The target is the thioredoxin-like protein YusE from Sporolactobacillaceae.

Target sequence: MKDLSVEAYETMSEDGVVGLFFKTPFCGTCQLAEQLLNLTFQALDGKGTPTYMCRAGEWEEYLSEWRIESVPCLIFVKDGQVLEKLYAFESVTKLYQLYQHYQ

Starting nanobody, numbered sequentially along the chain: QVQLQESGGGLVQSGGSLRLSCAASRNDIIFKVMGWYRQAPGNQRELVASISSSGNTLYVDSVKGRFTISRDIAENTVYLQMNSLNPEDTAVYYCKGILRESGGRYIYWGKGTQVTVSS

Computed backbone of the complex, before any changes:
């Protein structure tokens, strides 16, 4: 999962859905969520929505505008609009189904 | 041109509470976002909580339910109420402000205040 800066997001010409995963350093729940996502990406075999790792401290203005209330958090965004927010990373199976929905 | 000054740090026993304050040197500007960060010895500075000018708040999972961020727009001050403190909360706490002005994004940091939680 590639790291994405705010500047790179703002110059991105992507017109499809993208996944943004917000984390902080030294966060055990973030590490578990990231592990589940990485397993999910392996199961998707490159067919899932592009998903980026976002350092919450760099994204504070967007986190506020999108009313994200806690970290870790995964969102799906299209054209600057949040389609879904996920705070609970329950299982690879549930994440896989979520990514199939947004393909 | 703008300085942020933290206060309210100190030594407290586990289970105790502290209230941090951070005042800006001017009250004629409004930060888009204000936040609290902390840095324990040997670690990188990490986000703890943030609050926007419209009152939207964010907490990291490790402090959610224990810490409350708030701000007073008129006094240009941000607060962090820290309850149920444990030794893992020991760190220097830094105030941060993000200002949007004509053509620019400006980041301001306070000098930090020490919080020490004894077992």
């Amino acid at each position: 999962m590639k790291d994405l800066s705010v500047e790179a997001y703002e110059t991105m010409s992507e017109d499809g859905v993208v996944g943004l995963f917000f984390k902080t350093p030294f966060c055990g729940t973030c590490q578990l969520a990231e592990q589940l996502l990485n397993l999910t990406f392996q199961a998707l075999d490159g067919k899932g929505t592009p998903t980026y790792m976002c350092r919450a401290g760099e994204w504070e203005e967007y986190l506020s505008e999108w009313r994200i209330e806690s970290v870790p958090c995964l969102i799906f965004v299209k054209d600057g609009q949040v389609l879904e927010k996920l705070y609970a990373f329950e299982s690879v199976t549930k994440l896989y189904q979520l990514y199939q929905h947004y393909q | 041109q703008v300085q942020l000054q933290e206060s309210g740090g100190g030594l407290v026993q586990s289970g105790g509470s502290l209230r941090l304050s951070c005042a800006a040197s001017r009250n004629d500007i409004i930060f888009k976002v204000m936040g609290w960060y902390r840095q324990a010895p040997g670690n990188q500075r990490e986000l703890v909580a943030s609050i926007s000018s419209s009152g939207n708040t964010l907490y990291v999972d490790s402090v959610k339910g224990r810490f409350t961020i708030s701000r007073d727009i008129a006094e240009n001050t941000v607060y962090l109420q820290m309850n149920s403190l444990n030794p893992e909360d020991t760190a220097v706490y830094y105030c941060k402000g993000i200002l949007r002005e004509s053509g620019g994004r400006y980041i301001y940091w306070g000098k930090g205040t020490q919080v020490t939680v004894s077992s």

All structures and changes in binding here are predicted, not measured.

## Candidate 1: V33P

V33P reduces predicted target engagement relative to the incumbent, the starting nanobody. V33, in CDR1, rests against the target's E61, while the proline version yields no reliable pose. Proline removes a backbone NH and restricts the chain, which may distort this part of the binder.

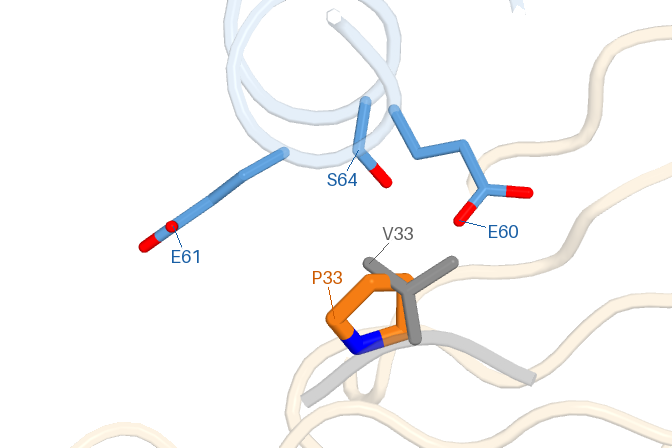
V33P near target E60, E61 and S64, with the old side chain gray, the new one orange and target residues blue. These views use one predicted model apiece and draw its polar contacts as dashes; the discussion ignores those that don't recur across predictions.

## Candidate 2: I98H

I98H seems to hurt binding in the prediction. I98, in CDR3, lies against the target's E60 and E61, and with histidine the complex cannot be placed with confidence. A polar ring may be a poor substitute for an aliphatic side chain here, even beside acidic residues.

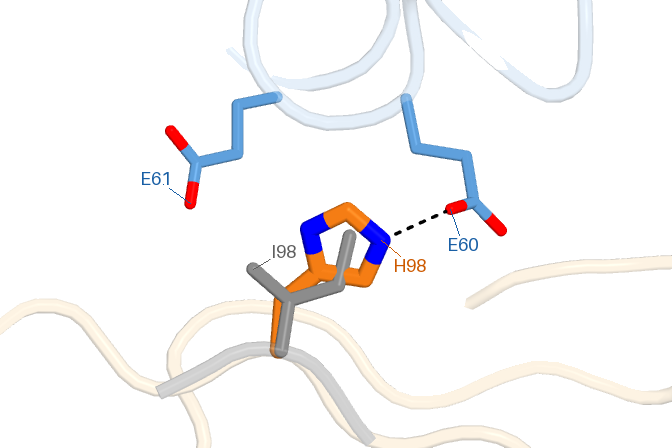
I98H beside target E60 and E61.

## Candidate 3: Y59L

The Y59L mutation compromises predicted affinity. Y59, in CDR2, forms backbone-to-backbone hydrogen bonds with the target's E69 and V71. Leucine could in principle make the same bonds, yet no dependable pose emerges, so perhaps the tyrosine ring helps hold this stretch in place.

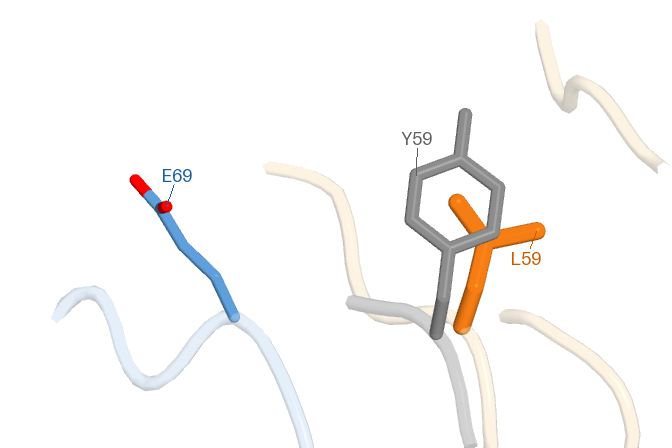
Y59L near target E69.

## Candidate 4: L58G

With L58G in place, the binder is predicted to underperform the incumbent. L58, in CDR2, nestles among the target's L63, I68, E69 and V71, a largely hydrophobic patch. Glycine leaves the pose uncertain, probably because it has no side chain to cover that surface.

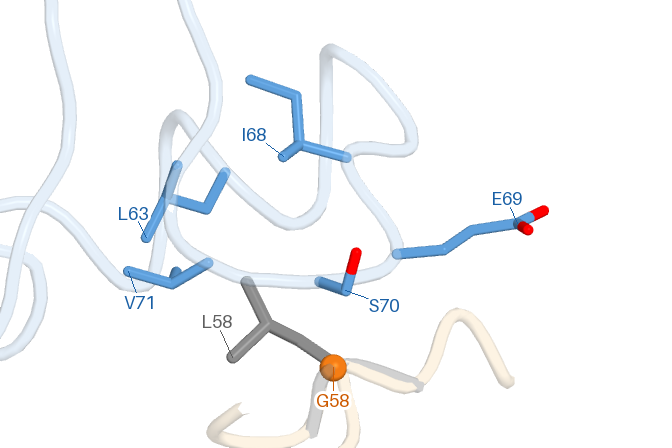
L58G laid onto the earlier design's pose, with target L63, I68, E69, S70 and V71.

## Candidate 5: S52V

S52V lowers modelled engagement relative to the incumbent. The hydroxyl of S52, in CDR2, hydrogen bonds to the target's S64. Valine is bulkier and cannot make that bond, which may be why no convincing complex is found.

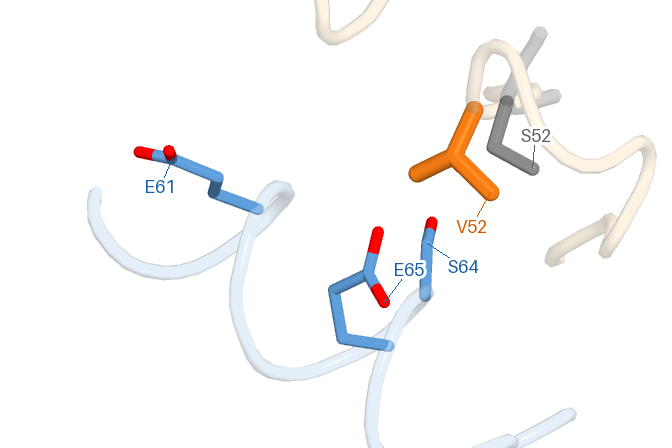
S52V near target E61, S64 and E65.

## Candidate 6: L58F

L58F seems not to matter for predicted binding, so the incumbent stays. Phenylalanine still covers the target's L63, I68 and E69, but touches S70 in place of V71. The binder loses Y59's backbone bonds and D61's hydrogen bond to target T29.

In exchange, binder L47 and N56 settle against target G57 and S64 respectively, and binder K64 bonds to the backbone of target E69. The ring appears to fit through a rearrangement whose gains and losses cancel.

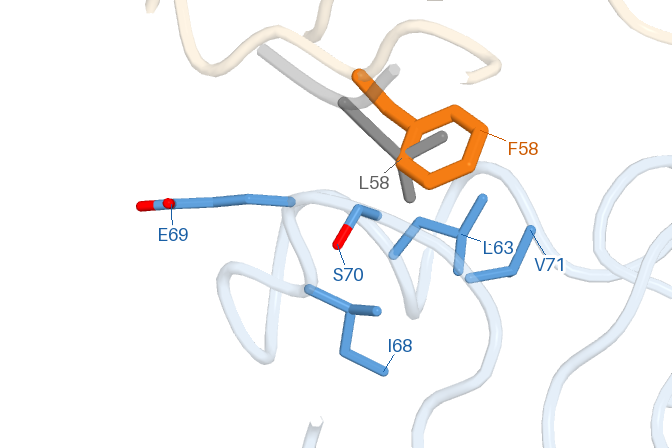
L58F among target L63, I68, E69, S70 and V71.

## Candidate 7: L58I

The L58I mutation weakens predicted affinity. Leucine's fit against target L63, I68, E69 and V71 gives way to an unreliable pose. Isoleucine is just as hydrophobic but branches closer to the backbone, which suggests that shape matters at this patch.

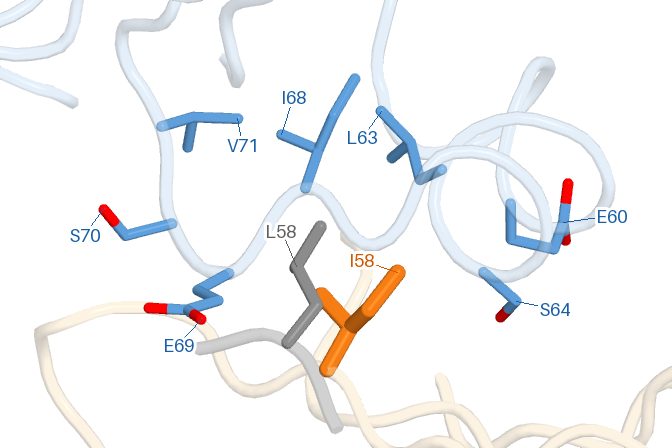
L58I with nearby target residues, including L63, I68, E69 and V71.

## Candidate 8: I98L

With I98L in place, the binder is predicted to outperform the incumbent by a wide margin, and the mutation is carried forward. Isoleucine touched target E60 and E61, whereas leucine touches only E61. Elsewhere, binder K32 gains a salt bridge to target E65. Moving the branch point outward may let the neighboring loops settle better, though the contacts do not fully explain so large a gain.

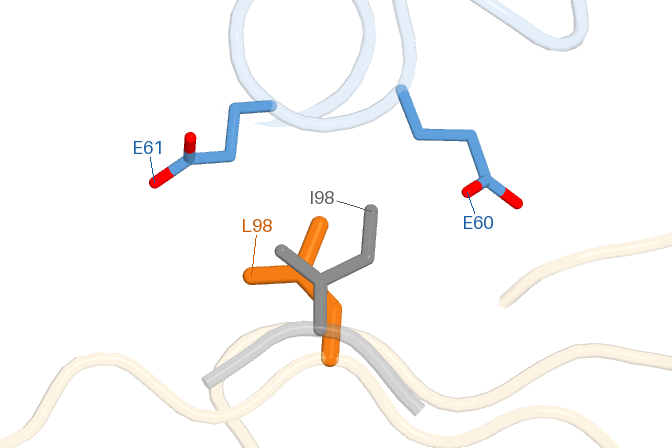
I98L beside target E60 and E61.

## Candidate 9: L98G

L98G sharply reduces predicted engagement relative to the new incumbent. Glycine gives up leucine's packing on target E61, and no trustworthy pose remains. Together with the histidine and isoleucine results, this suggests that the position needs an aliphatic side chain of the right shape.

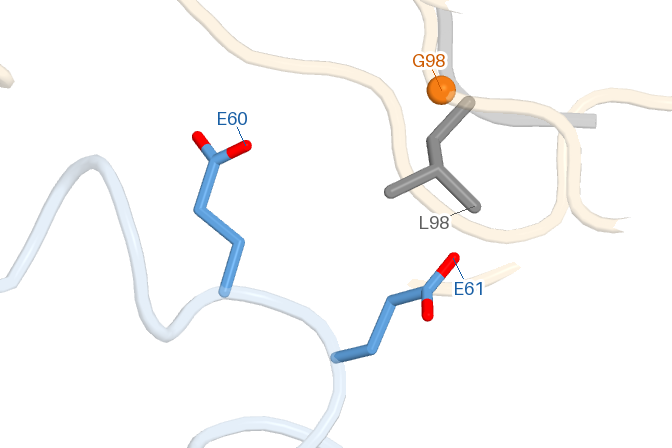
L98G beside target E60 and E61.

## Candidate 10: R105K

R105K seems to help binding in the model and joins I98L in the incumbent. R105, in CDR3, formed a salt bridge with target E61, which lysine only grazes. Losing a salt bridge does not explain an improvement. One possibility is that E61, which also pairs with binder R100, is better served without a second arginine crowding it.

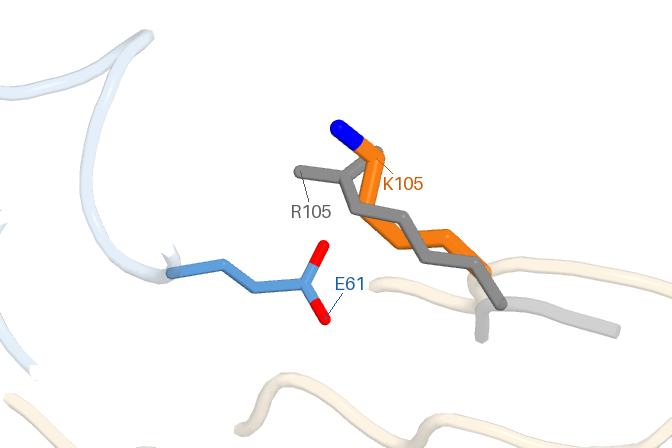
R105K near target E61.

## Candidate 11: S53D

The S53D mutation boosts predicted affinity and is kept, making the incumbent I98L+R105K+S53D. Neither serine nor aspartate at this CDR2 position holds a lasting contact with the target. Binder K96 regains its hydrogen bond to the backbone of target G57, while binder K32 loses a salt bridge to target E61 and binder E46 leaves target P25. The benefit is presumably indirect, and these mixed changes do not establish its cause.

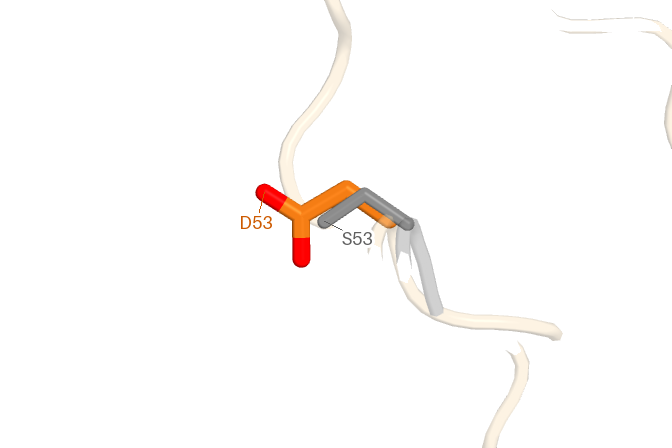
S53D, with no target residue close enough to draw.

## Candidate 12: I30T

With I30T in place, the binder matches the incumbent in the prediction, and the mutation is not kept. Neither residue at this CDR1 position engages the target consistently, which probably explains the tolerance. Binder V33 loses its packing on target E60 and binder K96 its bond to target G57, at no evident cost.

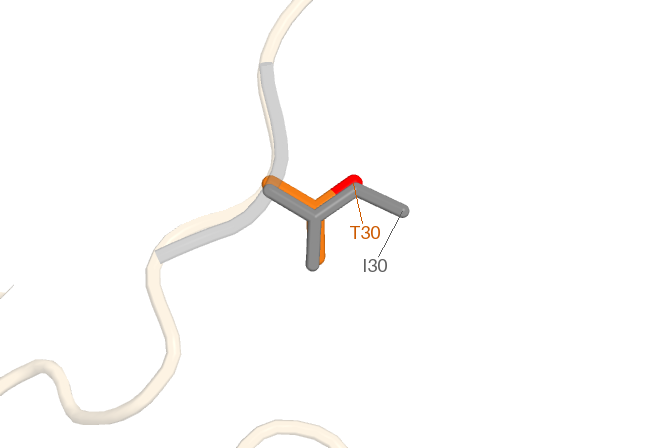
I30T, with no target residue within drawing range.

## Candidate 13: N56Y

N56Y greatly reduces computed engagement relative to the incumbent. N56, in CDR2, hydrogen bonds to the backbone of target S64. Tyrosine instead bonds to the backbone of target R67 and leans against that residue. The new contacts evidently do not compensate, perhaps because a compact amide suits the end of this target helix better than a long aromatic ring.

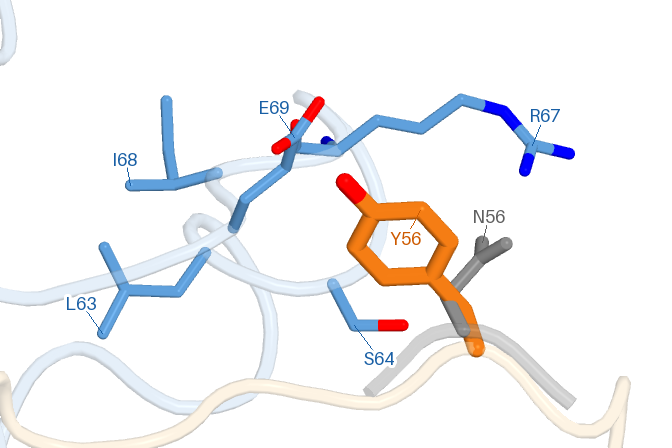
N56Y near target L63, S64, R67, I68 and E69.

## Candidate 14: Y59R

Y59R seems to hurt predicted binding. Arginine preserves the backbone bonds to target E69 and V71 and adds one from its backbone to target S70. Binder E46 returns to target P25, while binder K64 loses touch with S70. The contacts give no clear reason for the decline, but since leucine also fared worse, the tyrosine side chain probably contributes something of its own.

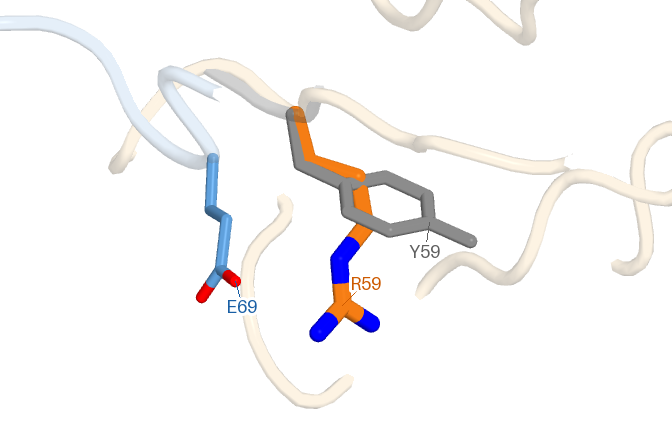
Y59R near target E69.

## Candidate 15: L58F

The L58F mutation, now made on I98L+R105K+S53D, severely compromises predicted affinity. Leucine's contacts with target L63, I68, E69 and V71 are replaced by no credible pose. The same swap was neutral in the starting nanobody, so the incumbent may be less able to rearrange around the ring. Tolerance in one background need not carry over to another.

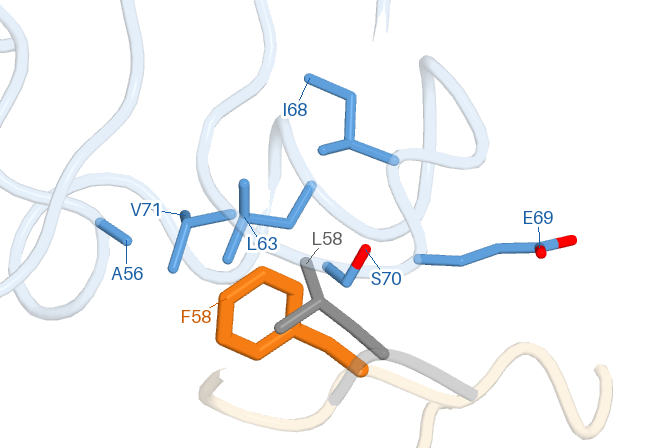
L58F with target A56, L63, I68, E69, S70 and V71.

## Candidate 16: T57Q

With T57Q in place, the binder is predicted to match the incumbent, which stays. Both residues at this CDR2 position merely brush target I68 and E69. Neighboring binder N56 loses its bond to the backbone of target S64 without a penalty, so the large N56Y drop probably reflects more than the loss of that bond.

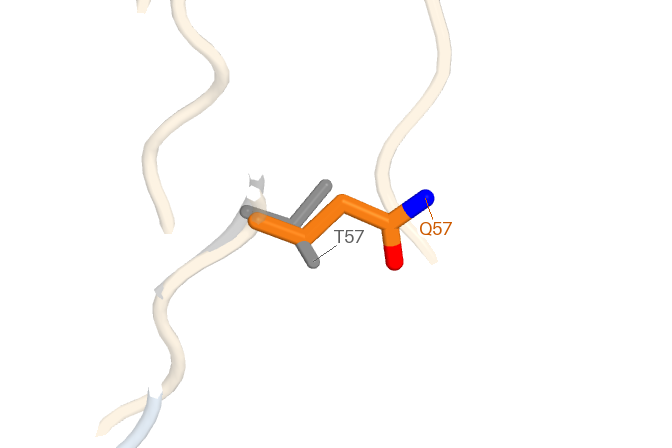
T57Q, with no target residue near enough to show.

## Candidate 17: L58S

L58S leaves predicted engagement far below the incumbent's. Serine keeps none of leucine's packing on target L63, I68, E69 and V71, and the binder adopts a different pose. A small polar side chain apparently cannot anchor it on this hydrophobic patch.

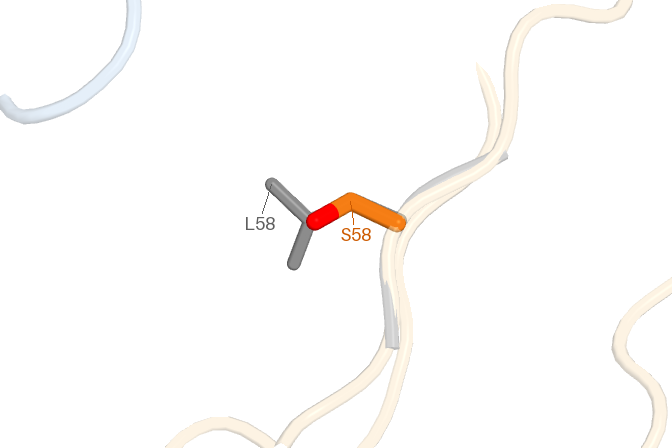
L58S with the old binder laid onto the new pose, and no target residue close enough to draw.

## The resulting design and what YusE wants

The best design is S53D+I98L+R105K, with a confidently modelled interface and predicted binding far better than the start.

Final sequence: QVQLQESGGGLVQSGGSLRLSCAASRNDIIFKVMGWYRQAPGNQRELVASISDSGNTLYVDSVKGRFTISRDIAENTVYLQMNSLNPEDTAVYYCKGLLRESGGKYIYWGKGTQVTVSS

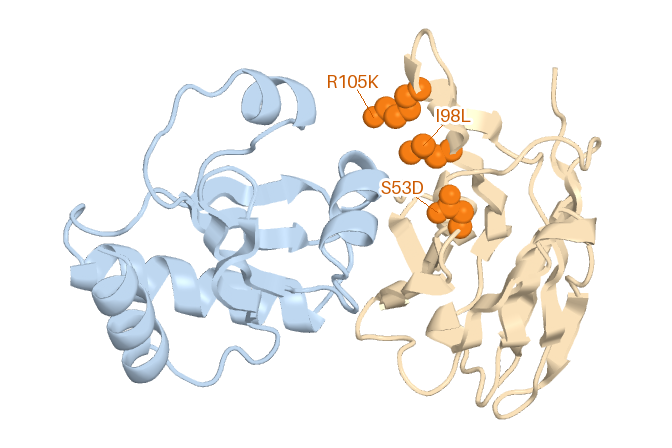
The whole final complex, with the target pale blue, the binder pale orange and side chains that differ from the start as orange spheres.

The predictions favor leucine at binder position 58, covering the target's patch around L63, I68 and V71. Next to it they favor tyrosine at 59, whose backbone pairs with target E69 and V71. Near target S64, they prefer the small polar S52 and N56 to the bulkier replacements tried.

At the target's acidic E60 and E61, the favored arrangement is leucine at binder 98, the largest single gain, with valine at 33. Lysine is preferred to arginine at 105 and aspartate to serine at 53, though neither holds a firm target contact. Binder K96 and R100 supply salt bridges to E60 and E61 respectively, and framework residues add contacts, including Y37 with target G57 and E60, and D61 with target T29 and V71. These last positions were never varied, so their importance is inferred from the structure alone.

Binder positions 30 and 57 tolerate the swaps tried. The predictions argue against shrinking, beta-branching or enlarging residue 58, replacing Y59 with leucine or arginine, and placing glycine or histidine at 98, proline at 33, valine at 52 or tyrosine at 56.